Mutating a minibinder against a Rummeliibacillus VOC family protein

The target is a VOC family protein from Rummeliibacillus, possibly one domain of it: MHLLSSVSVLLVSDIELARLFYQTVLSCHEVDGILFRRDCGLAIKLVQAEKIEDVKPNRNLWNVFSYVEDEERLDKLFHEAKAHGALFAYYPKIREIGDEKLKEFAIRDLDGYLIGFGLAIER

The starting binder has 65 residues: MKVSEVRDLVENNPDEFLEKNAEAQEKYVEDREMARKLSLISIFYNKYKETGDDKYLEKMAKLMS

Predicted starting complex, target first:
């Protein structure tokens, strides 16, 4: 096992539709109940909510943020997601956080979870 | 929309479909009910392209009604 990191756990209203979202829009691959996209470090475990009202979309805060290795891979990810009909909360933009610049974009999944992708670039 | 109209759009004018869907997504991204519908339309379109199964066109048509 070469992956020693965390898995984002998302409570979802309809687990089968959520699986389809991550598989067909973000091109995730499912292994042992975990949805992976290795080129951006995305690893998601979906949990079916017993009560739909327990699924509470966040305000404008990331529920998941994935770092991508370089700008070329970020741009490719963006174009692939767009081609597959991802719902973008925002398109790629430069954001300054402290002394760093980040290039990032974000999408919303079926339940409104905000999924961010980005990388640090030179200041 | 009727299934036949959806089939015609996605098969004969896919670029138009994708462009209009993207425009609607951008307009309604913060409208939870509309955003969910638009995302589901994208999912079923992708499954239709992958499988050719008309049930996905039926699901799209229902959402677009």
């Amino acid at each position: 096992m070469h992956l020693l990191s965390s898995v984002s756990v998302l409570l979802v209203s309809d687990i089968e539709l959520a699986r389809l979202f991550y598989q067909t829009v973000l091109s995730c691959h499912e292994v042992d109940g975990i949805l992976f996209r290795r080129d951006c470090g995305l690893a998601i475990k979906l949990v079916q909510a017993e009560k739909i009202e327990d699924v509470k979309p966040n305000r404008n805060l990331w529920n998941v943020f994935s770092y991508v290795e370089d700008e070329e891979r970020l741009d490719k990810l963006f174009h692939e997601a767009k081609a597959h009909g991802a719902l973008f909360a925002y398109y790629p933009k430069i954001r300054e956080i402290g002394d760093e610049k980040l290039k990032e974009f974000a999408i919303r999944d079926l339940d409104g979870y905000l999924i961010g992708f980005g990388l640090a670039i030179e200041r | 929309m009727k299934v036949s109209e959806v089939r015609d759009l996605v098969e004969n004018n896919p670029d138009e479909f994708l462009e209009k869907n993207a425009e609607a997504q951008e307009k309604y991204v913060e409208d939870r009910e509309m955003a969910r519908k638009l995302s589901l339309i994208s999912i079923f379109y992708n499954k239709y392209k992958e499988t050719g199964d008309d049930k996905y066109l039926e699901k799209m048509a229902k959402l677009m009604s």

The site on the target combines a helical patch (Leu17, Leu20, Phe21, Thr24, Val25), a helix ending at His84 with the loop after it (Gly85 to Ala89), and a largely polar region around Ser13, Pro57, Arg108 and Asp111. The binder meets it with its second and third helices and the loop between them. Every structure and binding outcome here comes from computation, and none has been measured. Each variant is one mutation of the current lead, the best design so far, and is carried forward only if it improves on that lead.

Variant 1. What does Ile43Val do to binding? Prediction: binding becomes stronger. In the binder's third helix, Ile43 rests against the target's Leu20, Phe21 and Leu110. Valine, one carbon smaller, keeps Leu20 and Phe21 but gives up Leu110, and binder Arg32 loses a hydrogen bond to the backbone of target Asp111. These losses do not explain the gain, though valine may fit the hydrophobic patch with less crowding. This variant becomes the current lead.

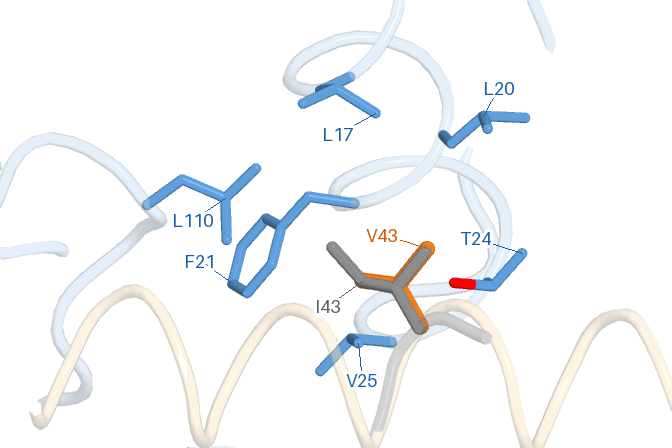
Ile43Val near target Leu17, Leu20, Phe21, Thr24, Val25 and Leu110, with the old side chain gray, the new one orange and the target's residues blue. In every panel, a dashed line is a polar contact in that particular model; the text goes by what most predictions agree on, which may be fewer bonds.

Variant 2. Is binding gained or reduced with Ser42His? Prediction: greatly reduced. Ser42, in the third helix, lies against target Gly85 and hydrogen-bonds to its backbone. Histidine touches both His84 and Gly85 but loses that bond, and binder Asn46 no longer nestles against His84. The ring is probably too bulky to stand in for a small hydroxyl so close to the target's main chain.

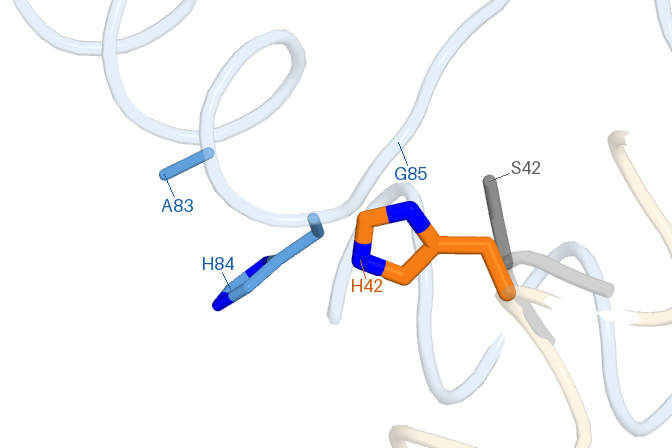
Ser42His beside target Ala83, His84 and Gly85.

Variant 3. Would Ser39Ala leave binding unaffected? Prediction: no, binding would drop. Ser39, also in the third helix, only grazes target Leu87 and Leu110, and alanine grazes Leu110 alone. Elsewhere, binder Leu18 reaches target Ala83, while Phe44 leaves target Leu17 and Asn46 loses its hydrogen bond to the backbone of target Thr24. The local change explains little, but the distant ones suggest that the helix sits differently.

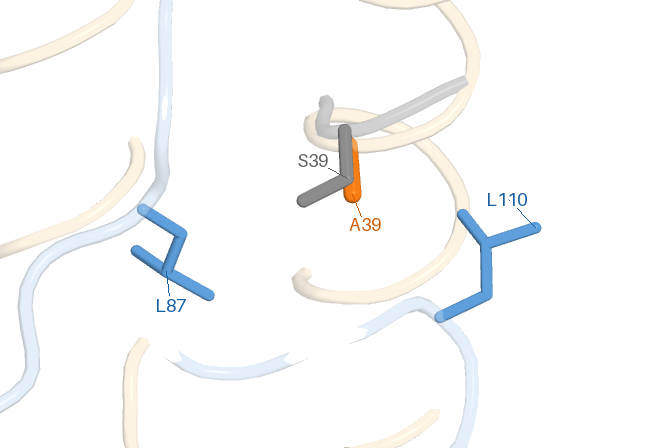
Ser39Ala with target Leu87 and Leu110.

Variant 4. What consequence does Leu40Pro have? Prediction: binding becomes weaker. Leu40 reaches from the third helix to target Leu17 and Leu110, and proline keeps only Leu17. The binder shifts and forms some new contacts, but its Gln25 and Ser42 lose their hydrogen bonds to the target's Gly85 backbone, as does Arg36 to the Leu110 backbone. Proline is shorter and lacks a backbone NH, so it probably both underfills the spot and strains the helix.

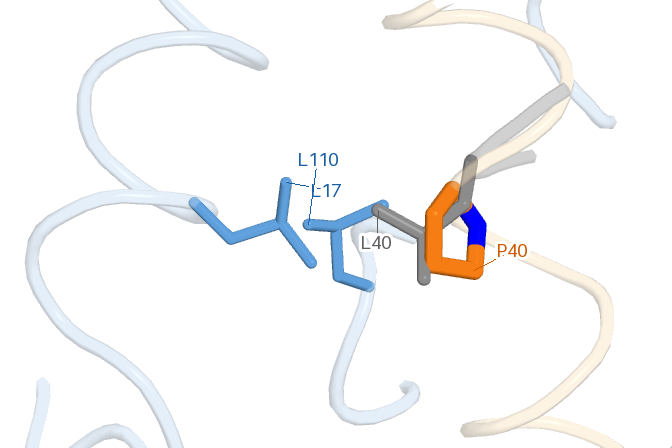
Leu40Pro with target Leu17 and Leu110.

Variant 5. Does Leu40Met raise or lower binding? Prediction: it lowers it. Methionine is hydrophobic and comfortable in helices, yet it only brushes target Leu17 and Leu110, where leucine sits firmly. Binder Asn46 also loses its bond to target Thr24. Together with the proline result, this suggests that the spot needs leucine's branched shape as well as its hydrophobicity.

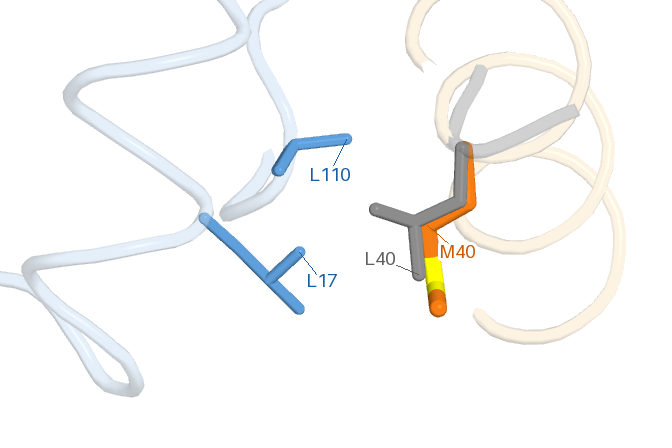
Leu40Met with target Leu17 and Leu110.

Variant 6. Is it true that Asn46Gly makes no difference to binding? Prediction: no, binding would fall sharply. Asn46, in the third helix, lies against target Thr24 and His84 and hydrogen-bonds to the backbone of each. Glycine keeps no lasting contact, and binder Phe44 leaves target Leu17, although Leu18 gains target Ala83. The amide appears to tie two parts of the site together, which glycine has no side chain to do.

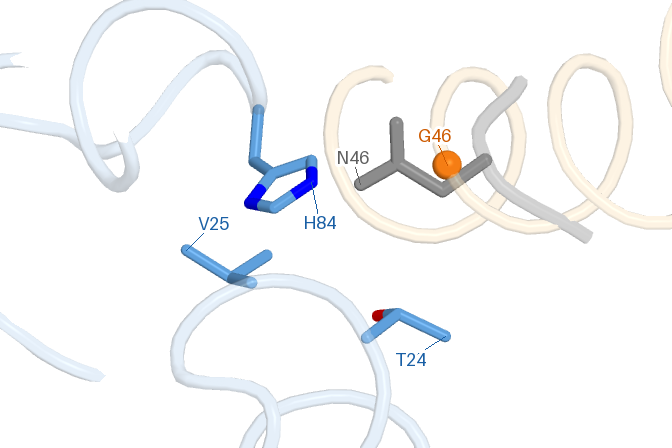
Asn46Gly with target Thr24, Val25 and His84.

Variant 7. How does Lys20Ala affect binding? Prediction: binding is essentially unchanged. Neither lysine nor alanine at this position in the binder's second helix makes a lasting contact with the target, so the lost charge presumably has no partner to miss. The current lead keeps Lys20.

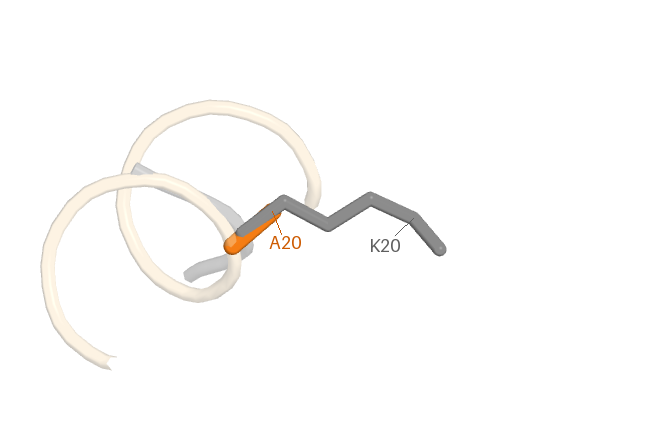
Lys20Ala, with no target residue close enough to be drawn.

Variant 8. Is binding gained or reduced with Arg36Thr? Prediction: reduced, by a wide margin. From the third helix, Arg36 forms a salt bridge with target Asp111 and hydrogen bonds to Ser13 and the Leu110 backbone. Threonine keeps only the bond to Leu110. Binder Arg32 regains its bond to the Asp111 backbone, while Asn46 loses its bond to target Thr24. A short, neutral side chain seems unable to replace arginine's reach and charge beside an aspartate.

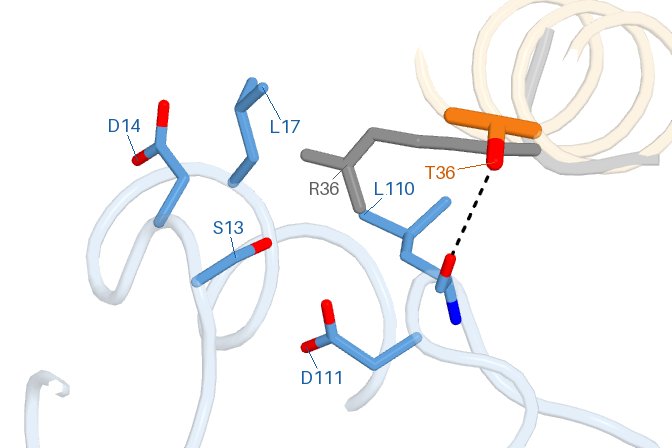
Arg36Thr with target Ser13, Asp14, Leu17, Leu110 and Asp111.

Variant 9. Would binding stay the same with Ala35Gly? Prediction: no, binding would rise. Alanine and glycine at this third-helix position both just skim target Leu87, so the contacts do not account for the improvement. Glycine usually destabilizes a helix, but removing the methyl group may let this one settle more easily against the target. The current lead now carries Gly35 and Val43.

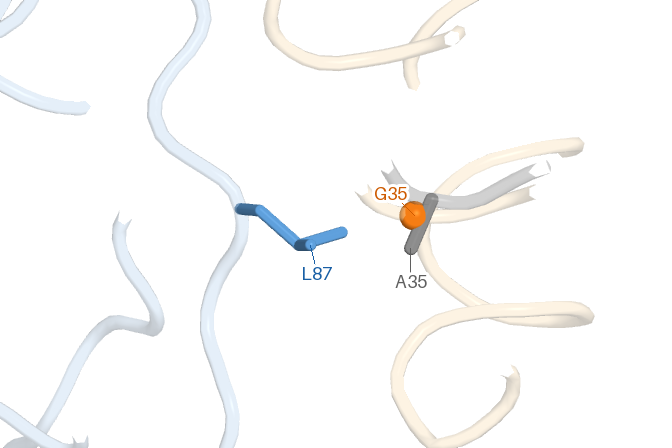
Ala35Gly beside target Leu87.

Variant 10. What does Gly35Val do to binding? Prediction: binding becomes much weaker. Valine presses on target Leu87, which glycine only skims, and binder Leu18, Gln25 and Ser39 gain contacts too. However, Arg36 and Asn46 lose their bonds to the backbones of target Leu110 and Thr24, and Phe44 leaves target Leu17. With glycine also preferred over alanine, the likely reading is that bulk here levers the helix out of place.

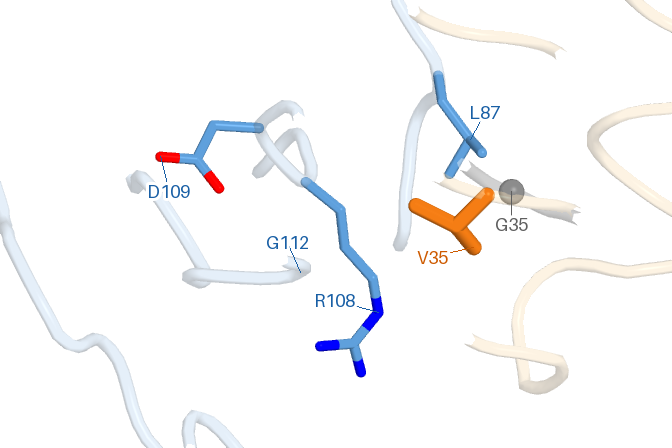
Gly35Val with target Leu87, Arg108, Asp109 and Gly112.

Variant 11. Does Asn46Gly, now made in the lead containing Gly35, strengthen or weaken binding? Prediction: it weakens it greatly. Glycine hardly reaches target Thr24 and His84, and asparagine's hydrogen bonds to them are gone. The binder shifts, with Gln25 losing its bond to target Gly85 and Val29 leaving target Leu87. A large loss in both backgrounds supports the idea that Asn46 is an anchor.

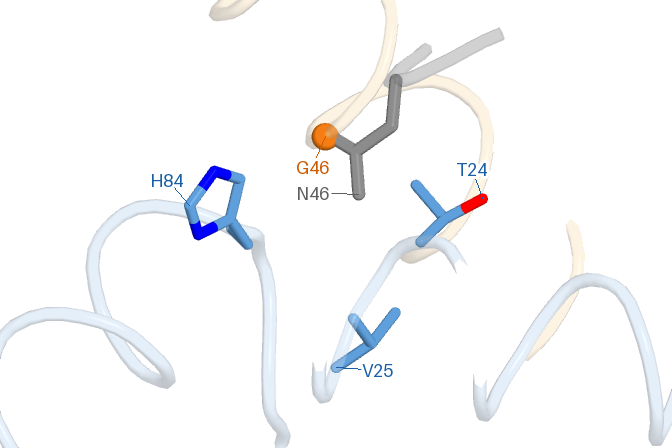
Asn46Gly with target Thr24, Val25 and His84.

Variant 12. Is it true that Arg32Phe leaves binding unaffected? Prediction: no, binding would drop steeply. In the current lead, Arg32, early in the third helix, rests on target Pro57 and hydrogen-bonds to the Val55 and Asp111 backbones. Phenylalanine instead lies against target Arg59, Leu87, Arg108, Asp111 and Gly112. Binder Ser39, Ser42 and Val43 gain contacts, but Gln25 and Val29 leave Leu87, and Arg36 loses its salt bridge. The ring cannot donate hydrogen bonds, and accommodating it seems to disrupt more valuable interactions.

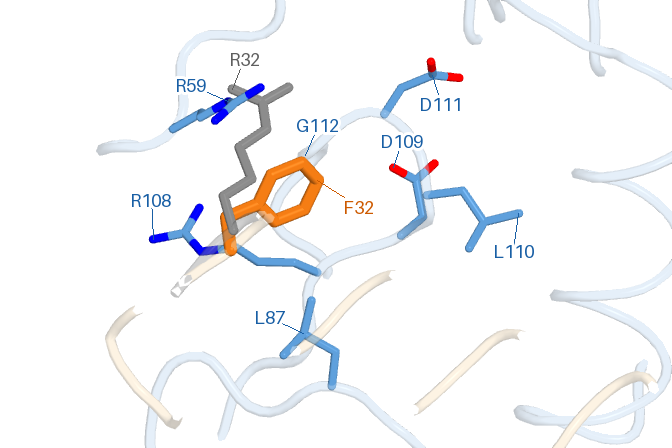
Arg32Phe, with the old binder laid onto the new pose, among target Arg59, Leu87, Arg108, Asp109, Leu110, Asp111 and Gly112.

Variant 13. What consequence does Val29Ile have? Prediction: binding becomes weaker. Val29, in the loop before the binder's third helix, sits against target Leu87. Isoleucine loses that contact and only brushes Ala89. Binder Gln25 gains a bond to the backbone of target Ala86, while Asn46 loses its bond to target Thr24. The extra carbon apparently does not fit where valine does.

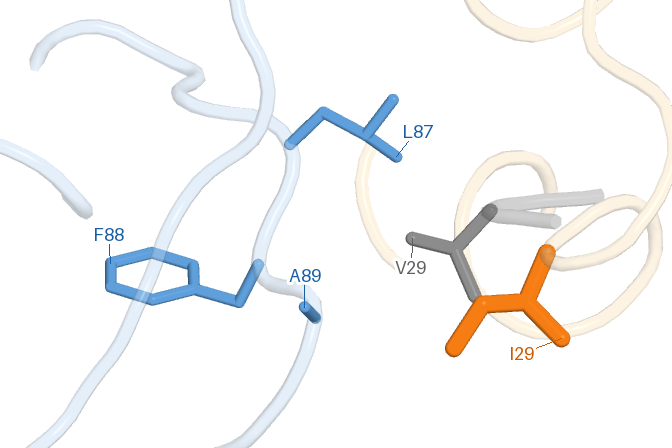
Val29Ile with target Leu87, Phe88 and Ala89.

Variant 14. Is binding gained or reduced with Ser42Gly? Prediction: heavily reduced. Serine's hydrogen bond to target Gly85 disappears, and glycine makes only glancing contact with Val25, His84 and Gly85. Binder Leu18 and Gln25 pick up contacts, but Val29 leaves target Leu87 and Asn46 loses its bond to target Thr24. Larger and smaller replacements both forfeit the Gly85 bond, which points to the value of a compact hydroxyl here.

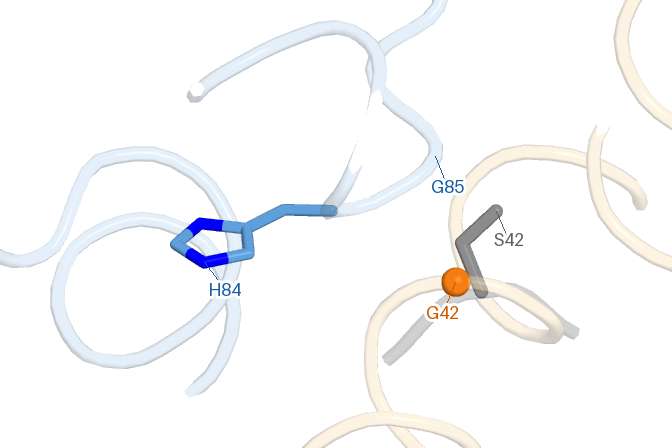
Ser42Gly beside target His84 and Gly85.

Variant 15. Would Phe44Ile leave binding as it is? Prediction: no, binding would fall a long way. Phe44, in the third helix, lies against target Leu17. With isoleucine, the modelled complex is too uncertain for its contacts to be read. The aromatic ring may be needed to cover Leu17 or to support the binder's own fold, but the cause remains open.

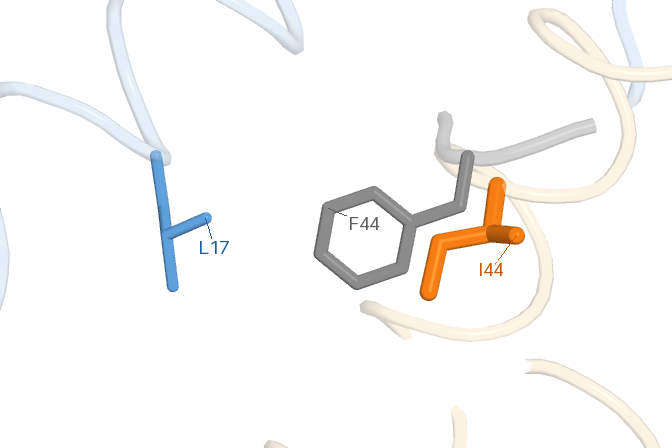
Phe44Ile with target Leu17.

Variant 16. How does Asn21Leu affect binding? Prediction: binding stays about the same. Asn21, in the second helix, has no lasting target contact, and leucine merely grazes target Gly85. Binder Val29 leaves target Leu87 and Asn46 loses its bond to target Thr24, so those losses do not always bring a penalty. The current lead keeps Asn21.

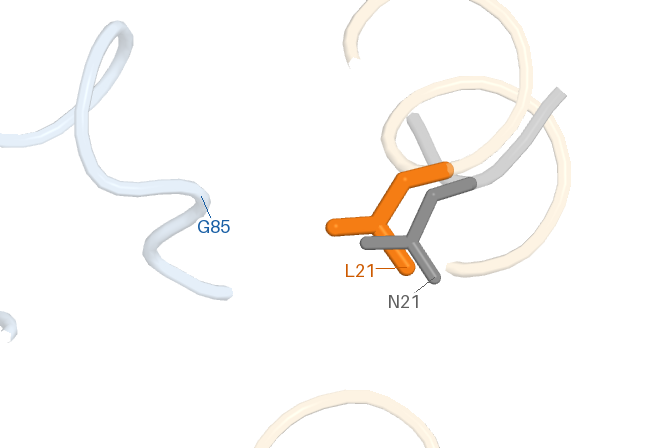
Asn21Leu near target Gly85.

Variant 17. Does Glu30Lys raise or lower binding? Prediction: it lowers it substantially. Glu30, in the binder's loop, forms a salt bridge with target Arg108, whereas lysine finds no lasting partner. Binder Leu18 gains target Ala83, but Phe44 leaves target Leu17 and Asn46 loses its bond to target Thr24. Reversing the charge probably turns attraction to the arginine into repulsion.

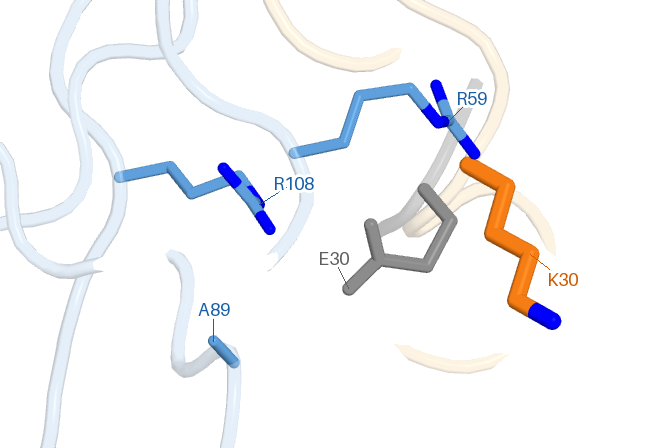
Glu30Lys with target Arg59, Ala89 and Arg108.

The best design overall is variant 9, which combines Ile43Val and Ala35Gly. It has a confidently modelled interface and is predicted to bind far better than the starting design: MKVSEVRDLVENNPDEFLEKNAEAQEKYVEDREMGRKLSLISVFYNKYKETGDDKYLEKMAKLMS

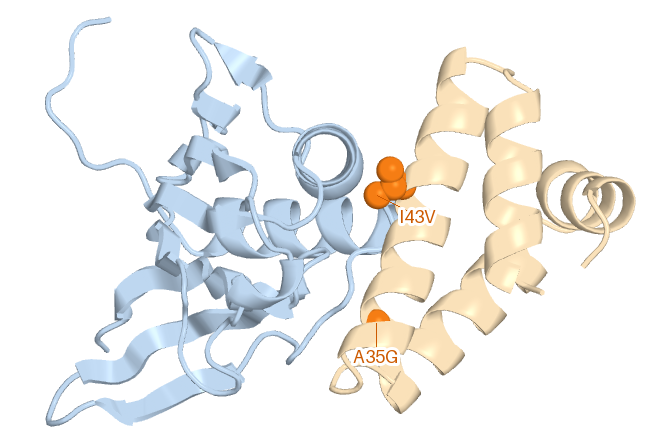
The whole final complex, with the target pale blue, the binder pale orange and the side chains that differ from the start as orange spheres.

What does this target want from a binder? The predictions favor closely fitted hydrophobic side chains: leucine at binder position 40 against target Leu17 and Leu110, phenylalanine at 44 against Leu17, and valine at 43 against Leu20 and Phe21. Beside target Leu87, they favor valine at 29 and glycine at 35.

They also favor polar groups that meet the target's backbone: Ser42 at Gly85, Asn46 at Thr24 and His84, and Arg32 at Val55 and Asp111. Charges should be complementary, with binder Arg36 facing target Asp111 and binder Glu30 facing target Arg108. Serine is preferred to alanine at 39, for unclear reasons, while binder positions 20 and 21 tolerate the substitutions tried.

The predictions argue against added bulk at 29, 35 and 42, proline or methionine at 40, isoleucine at 44, charge reversal at 30, and removing the hydrogen-bonding groups at 32, 36, 42 and 46. Against this target, a snug fit that preserves the polar anchors is expected to do more for binding than extra contact alone.